# A nanobody against a bacterial cupin domain

## The target and its site

The target is a (S)-ureidoglycine aminohydrolase cupin domain-containing protein from Mycobacteriales, possibly one domain of a longer chain. Its site combines β-strands bearing aromatic and acidic side chains with the surrounding loops.

Target sequence: MTHIPAPAEMEPTPIVGATILSGEPKAAGSILYSTPDGRGTVGLFSCTPGKFRFTLEAEEFTHLLAGHIVIETDAGETIDATAGDTYILPAGQSMLIDIRETITDVYLSWSDA

Starting nanobody: QVQLVESGGGLVQAGDSLRLSCAASGRGVNNYRMGWFRQAPGKERERVASISSSGGSTDYADSVKGRFTISRDNAKRTLYLQMNTLKPEDTAVYYCAAIPSRFSYYWGQGTQVTVSS

Computed backbone of the complex, before any changes:
Amino acid sequence: MTHIPAPAEMEPTPIVGATILSGEPKAAGSILYSTPDGRGTVGLFSCTPGKFRFTLEAEEFTHLLAGHIVIETDAGETIDATAGDTYILPAGQSMLIDIRETITDVYLSWSDA
Amino acid sequence: QVQLVESGGGLVQAGDSLRLSCAASGRGVNNYRMGWFRQAPGKERERVASISSSGGSTDYADSVKGRFTISRDNAKRTLYLQMNTLKPEDTAVYYCAAIPSRFSYYWGQGTQVTVSS
Repeated sequence: MTHIPAPAEMEPTPIVGATILSGEPKAAGSILYSTPDGRGTVGLFSCTPGKFRFTLEAEEFTHLLAGHIVIETDAGETIDATAGDTYILPAGQSMLIDIRETITDVYLSWSDA
Repeated sequence: QVQLVESGGGLVQAGDSLRLSCAASGRGVNNYRMGWFRQAPGKERERVASISSSGGSTDYADSVKGRFTISRDNAKRTLYLQMNTLKPEDTAVYYCAAIPSRFSYYWGQGTQVTVSS
């Protein structure tokens, strides 16, 4: 059994590997737990408003705690989410991320080796 | 903590090859996705290539496809980037990264690659 208390701070993290399209999004995060094999990661994430294109390296479960985000995949699927929403994002697909109000989320990523 | 140290950079002529290495250490580093990123003067850092923890899945920026090859040796905890057919636009500081999750990176100090015409 593992208790993960709420972190006091999230560390600022650069938005690297993304193409910024508008705004000046500023991200921060905290890794809460990693599986012993490193294939699963649970984290907290926040990001201020902005629009960018990004491709996830692993499939990701996300629960939005605060804010407003719109995500469009290259396949034309769209998510428009606010606090309380849950969604699963695909790996390997370019996505247009539009953060309209500062988001905070908890996520679980997992990958096949 | 994860520590990453790049080597193999240098000054080369257009058309030449270079091989970059990244020595990795720290808890769980073999289980992380890893990548090479680069940053030219006045530009943002960009992804060049990434590779899954096992080495079974790779991804490349369009500008380097067919010329660069990422690989890893988990027994030696080393990440590689083979750079063939180098162009002046490949000039940048190259950074090794370990990537445990979305936008979470451990970075190396970088190694300079300069390609003269």

Numbering runs sequentially along each chain, without an antibody scheme. Every structure and outcome here comes from prediction, not laboratory measurement. Each trial mutates the parent sequence, the best design so far, and is compared with it.

## CDR3 and the strands

Trial 1 tests S101A, under which interaction with the target is predicted to be favoured. The CDR3 serine hydrogen-bonds to target Y107. Alanine gives up that bond but packs against target T41 and Y107, suggesting that a small nonpolar group suits this spot. The pose also shifts, bringing CDR1 against target P36. S101A enters the parent sequence.

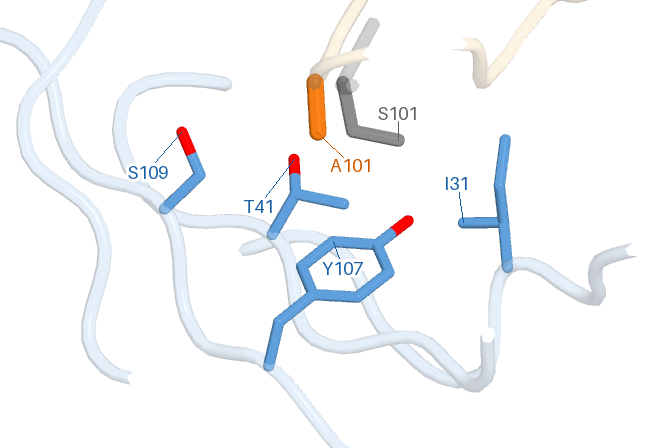
S101A near target T41 and Y107, with the old side chain gray, the new one orange and target residues blue. Here and below, any dashes link polar atoms that lie close in one sampled model; the description keeps to bonds found in a majority of the models.

Trial 2 combines N31S, A101L, R102K and F103Y, which sharply impair predicted binding. In the parent, binder R102 forms salt bridges with target E60 and D105, while binder F103 nestles among target I15, F45, F52 and F54. Lysine shortens one side chain and tyrosine adds polarity to the other, but no reliable pose emerges, and no single mutation can be blamed.

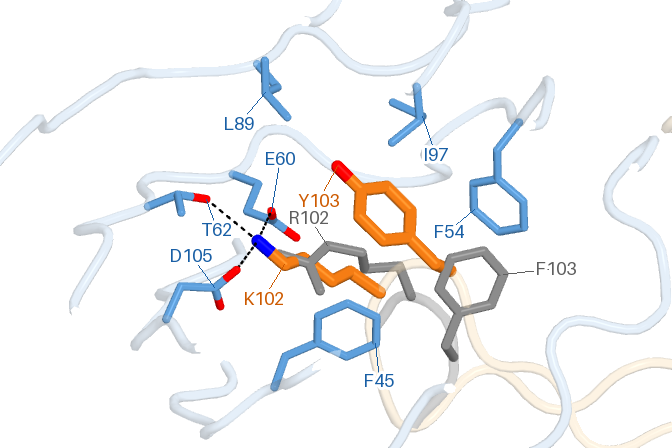
F103Y and R102K near target F45, F54, E60 and D105.

Binding-wise, trial 3's P100A and F103K variant is predicted to be much weaker. The proline had rested on target I31 and T41. The new pose is uncertain, though putting a charge among the target's phenylalanines is plausibly costly.

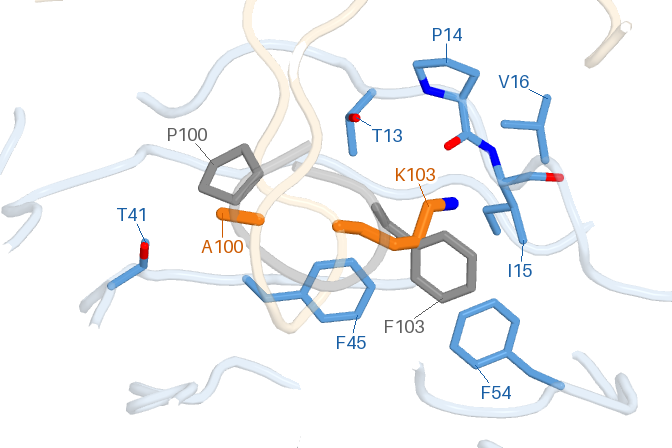
F103K and P100A, overlaid on the parent's pose, near target I15, T41, F45 and F54.

Under Y105K, trial 4, the modelled interaction is strongly disfavoured. This CDR3 tyrosine lies against target P14 and V16. Lysine yields no dependable pose, perhaps because a flexible, charged chain covers that nonpolar loop poorly.

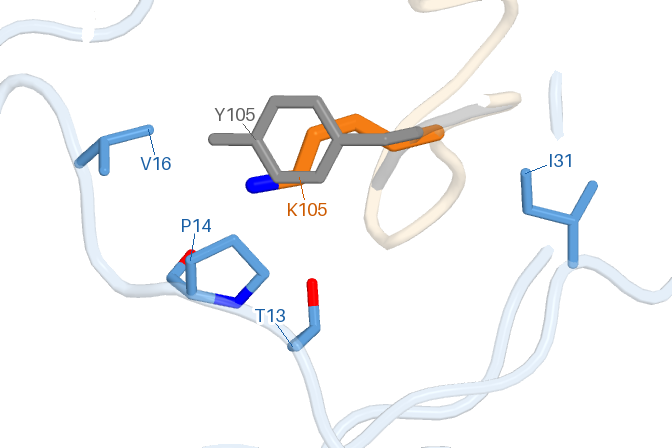
Y105K, overlaid on the parent's pose, near target P14 and V16.

Swapped into the parent in trial 5, Y32S and R102N greatly impair expected binding. Binder Y32 had hydrogen-bonded to target S34, and neutral asparagine cannot replace arginine's salt bridges. Without a settled pose, the two effects remain entangled.

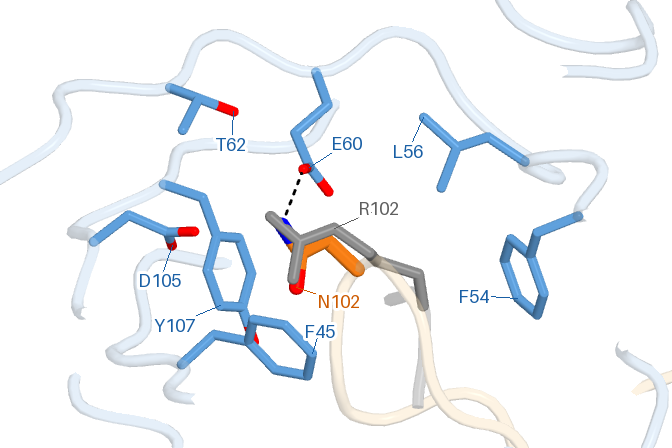
R102N near target F45, E60 and D105.

Trial 6's Y105R variant is predicted to bind far less well. Like lysine, arginine leaves the placement unresolved, supporting the inference that positive charge is a poor substitute for the ring beside target P14 and V16.

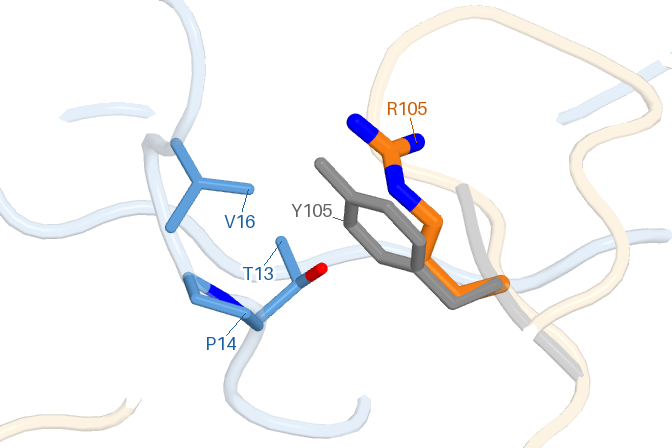
Y105R, overlaid on the parent's pose, near target P14 and V16.

With Y32V and Y105N, trial 7, the computed interaction is disfavoured. Both binder rings go, one from beside target G38 and one from P14 and V16. No trustworthy pose shows which matters more, and the parent still carries only S101A.

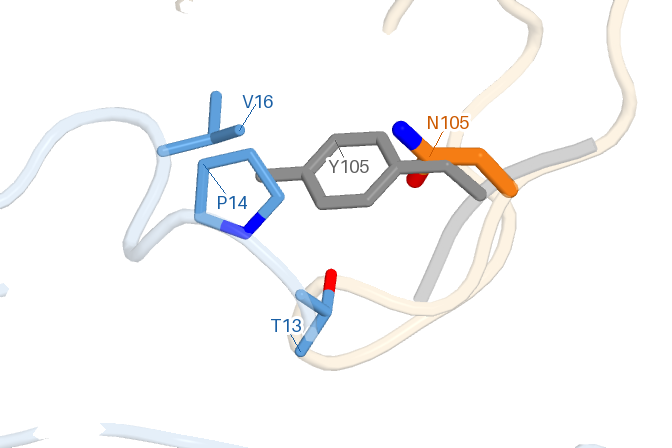
Y105N near target P14 and V16.

## CDR1 and CDR3 across the site

Trial 8 introduces N31D, which impairs predicted binding. The CDR1 asparagine hydrogen-bonds to the backbone of target D37 and packs along D37, G38 and R39. Aspartate only grazes this loop, and neighbouring CDR1 hydrogen bonds disappear. It lacks the amide's hydrogen-bond donor and may be repelled by target D37.

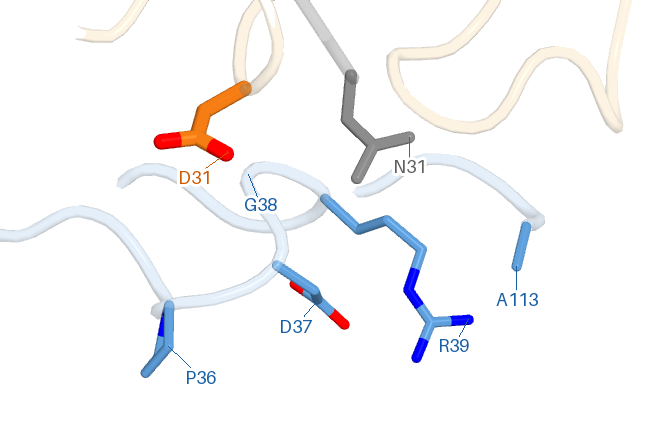
N31D near target D37, G38 and R39.

Trial 9's variant, with P100N, R102G, S104I and Y105F, is predicted to be severely impaired. It removes the arginine's salt bridges and binder S104's hydrogen bond to target Y107. The pose is too uncertain to apportion the damage.

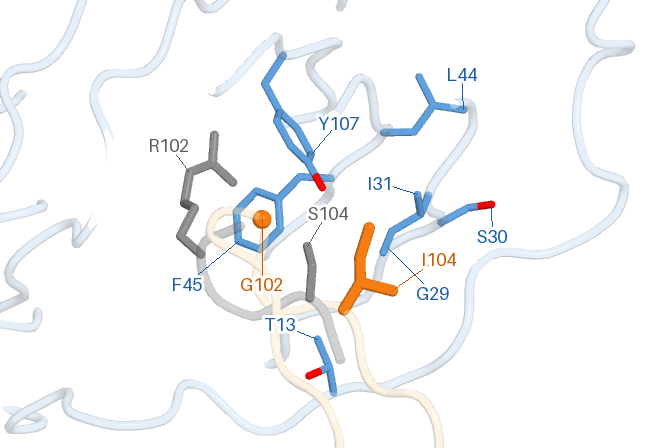
R102G and S104I near target I31, F45 and Y107.

Under G28S and R102I, trial 10, the predicted interaction is essentially unaffected. The serine packs on target D37, replacing glycine's backbone hydrogen bond to P36. Isoleucine loses the salt bridges but still touches target F54 and L56. These contacts do not explain why so little changes, and neither mutation is kept.

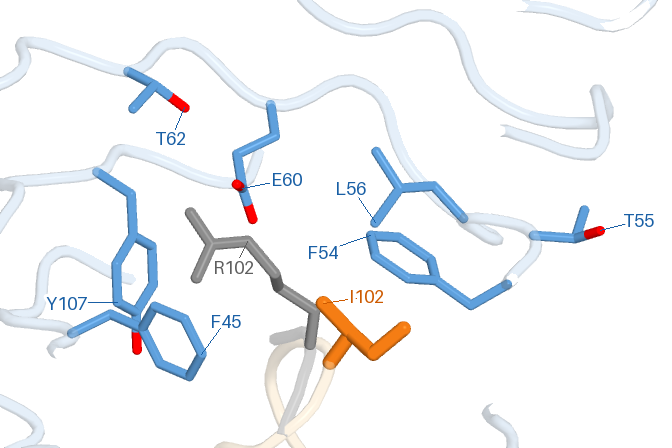
R102I near target F54, L56 and E60.

In trial 11, G28N and P100I greatly boost predicted binding. The asparagine hydrogen-bonds to the backbone of target P36 and D37, where glycine bonded only to P36. Isoleucine keeps the packing on target I31 and makes a backbone hydrogen bond to T41; unlike proline, it has a backbone NH to offer. The pose shifts, and binder R33 gains a salt bridge to target D112. Both mutations join the parent and share the credit.

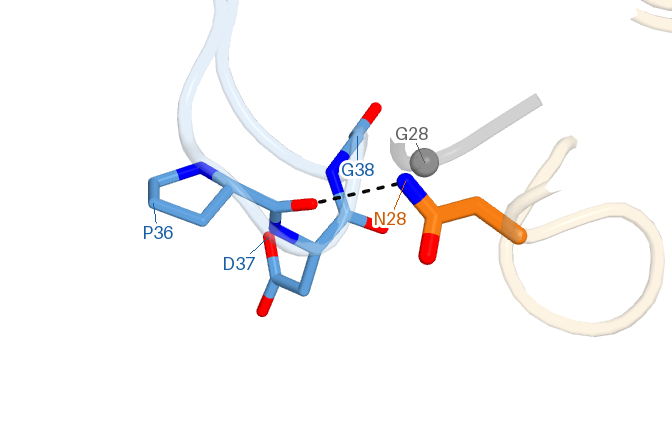
G28N near target P36, D37 and G38.

Binding-wise, trial 12's N31E and A101Y variant is expected to be far worse. Glutamate loses the asparagine's hold on target D37 and R39. Tyrosine leaves target T41 and Y107 for T13, while still touching I31. The binder moves, perhaps because the ring cannot fit where alanine sat.

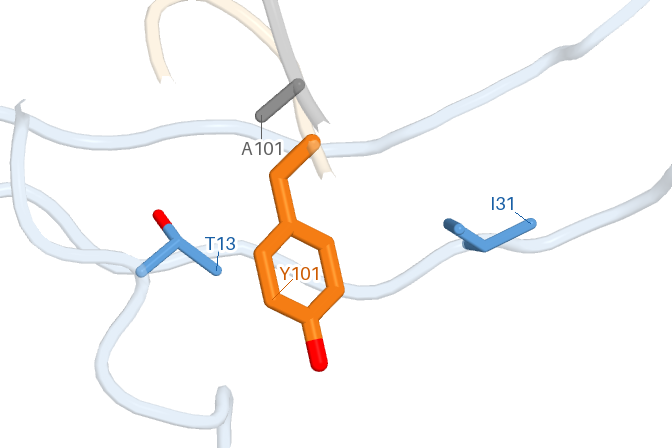
A101Y near target T13 and I31, with the parent overlaid on the new pose.

Under N28T and N31H, trial 13, the modelled interaction is heavily disfavoured. Histidine preserves the asparagine's contacts, but threonine loses the hydrogen bonds to target P36 and D37. CDR2 also loses contacts with target R39 and A113. Threonine's shorter reach may contribute, although it is not tested alone.

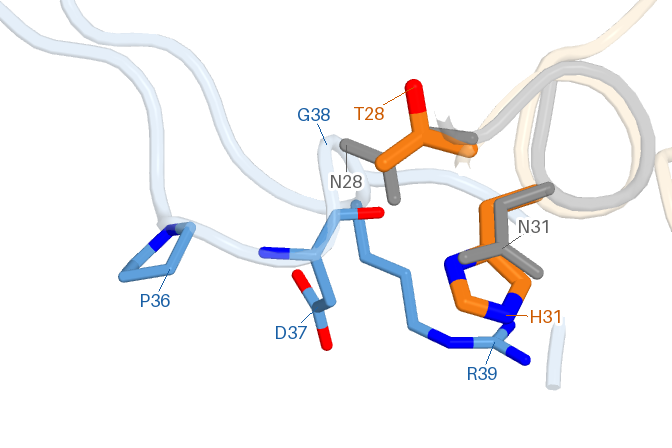
N31H and N28T near target P36, D37 and R39.

Swapped in alone in trial 14, R102M sharply impairs predicted binding. Methionine packs on target F54 and L56, forfeiting the salt bridges to E60 and D105 and a hydrogen bond to T62. Those polar contacts appear valuable in this parent. The need may depend on context, since isoleucine was tolerated alongside G28S in the earlier one.

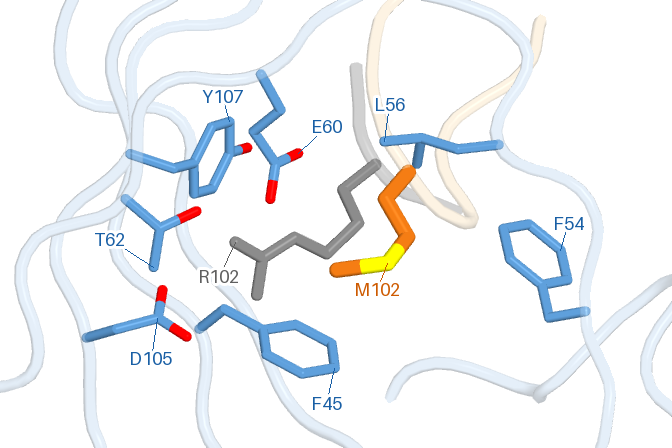
R102M near target F54, L56, E60 and D105.

## CDR2 and the rim

Trial 15's variant, with Y32R, D59R, I99F and S104Y, is predicted to be improved. Binder R59 replaces a negative charge with a positive one and forms a salt bridge to target E57. Binder F99 extends the packing from target E57 to A58. Where serine only brushed target I31, binder Y104 covers T13, G29 and I31 and hydrogen-bonds to the G29 backbone. Binder R32 makes little contact. All four are carried forward, their individual contributions unknown.

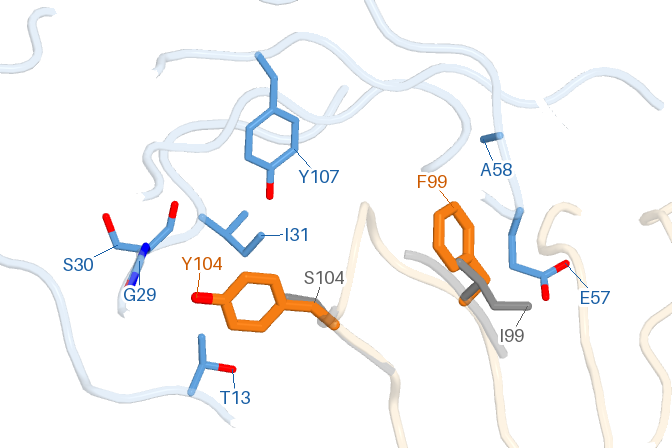
S104Y and I99F near target T13, G29, I31, E57 and A58.

With R32M and S50G, trial 16, the computed interaction is strongly disfavoured. Neither new residue makes lasting contact. The arginine hardly engaged the target, whereas the CDR2 serine hydrogen-bonded to target E57, making that hydroxyl the more evident, though unproven, loss.

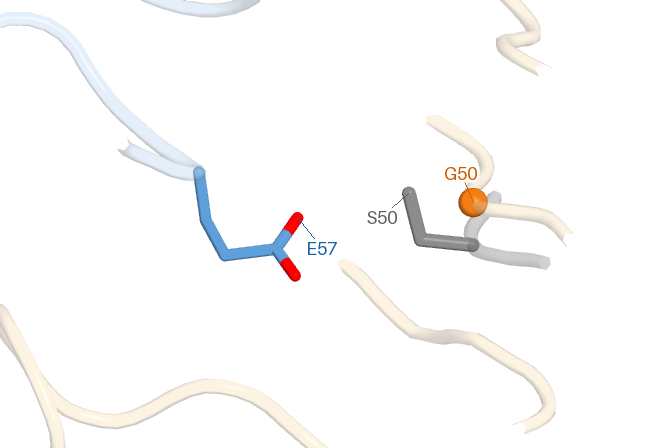
S50G near target E57.

Trial 17 introduces R27Y, R32G, S53N and S54R, which greatly impair expected binding. Binder positions 27 and 32 had little contact to lose. The CDR2 serines, however, give up hydrogen bonds to target R39 and the A113 backbone, and CDR1 loses bonds to target P36 and D37. Larger side chains may fit this edge poorly.

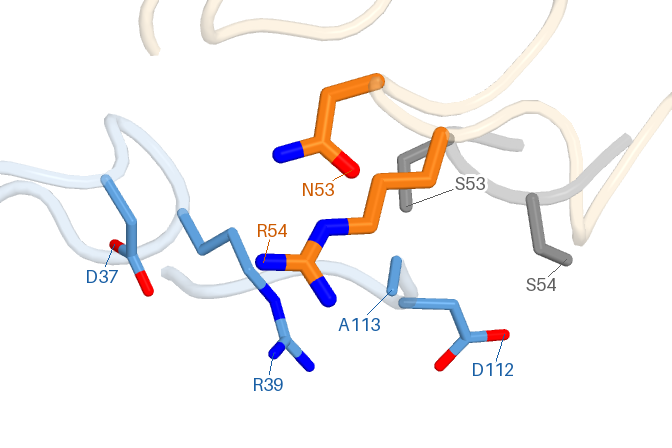
S53N and S54R near target D37, R39, D112 and A113.

## The whole interface

The best design comes from trial 15 and carries G28N, Y32R, D59R, I99F, P100I, S101A and S104Y. Its interface is modelled with confidence, and its predicted binding is far better than the starting nanobody's.

Final sequence: QVQLVESGGGLVQAGDSLRLSCAASGRNVNNRRMGWFRQAPGKERERVASISSSGGSTRYADSVKGRFTISRDNAKRTLYLQMNTLKPEDTAVYYCAAFIARFYYYWGQGTQVTVSS

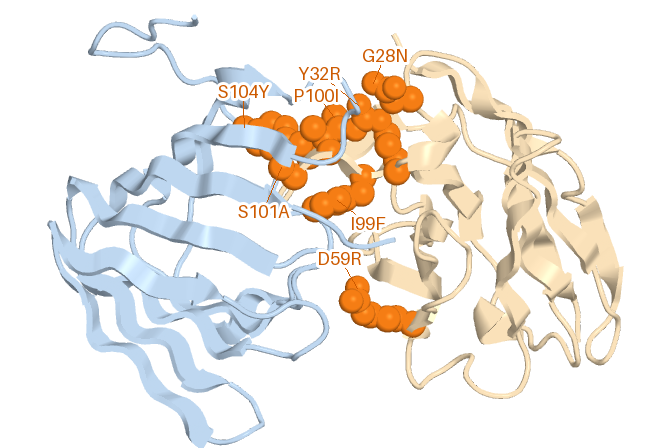
The final complex, with the target pale blue, the binder pale orange and side chains that differ from the start as orange spheres.

At the centre, the predictions favour a CDR3 with nonpolar I100 on target I31, small A101 against target T41 and Y107, R102 paired with target E60 and D105, and F103 among the target's phenylalanines. Aromatic residues at binder positions 99, 104 and 105 flank this core.

Around it, they favour asparagines at binder positions 28 and 31 for the target's P36–R39 loop, and small CDR2 serines that hydrogen-bond to target E57, R39 and A113. Binder R33, R47 and R59 complement target E57 with positive charge.

Single mutations argue against aspartate at binder position 31, methionine at 102, and lysine or arginine at 105. Combined mutations caution, less firmly, against bulk at 101, charge at 103 and replacing the CDR2 serines.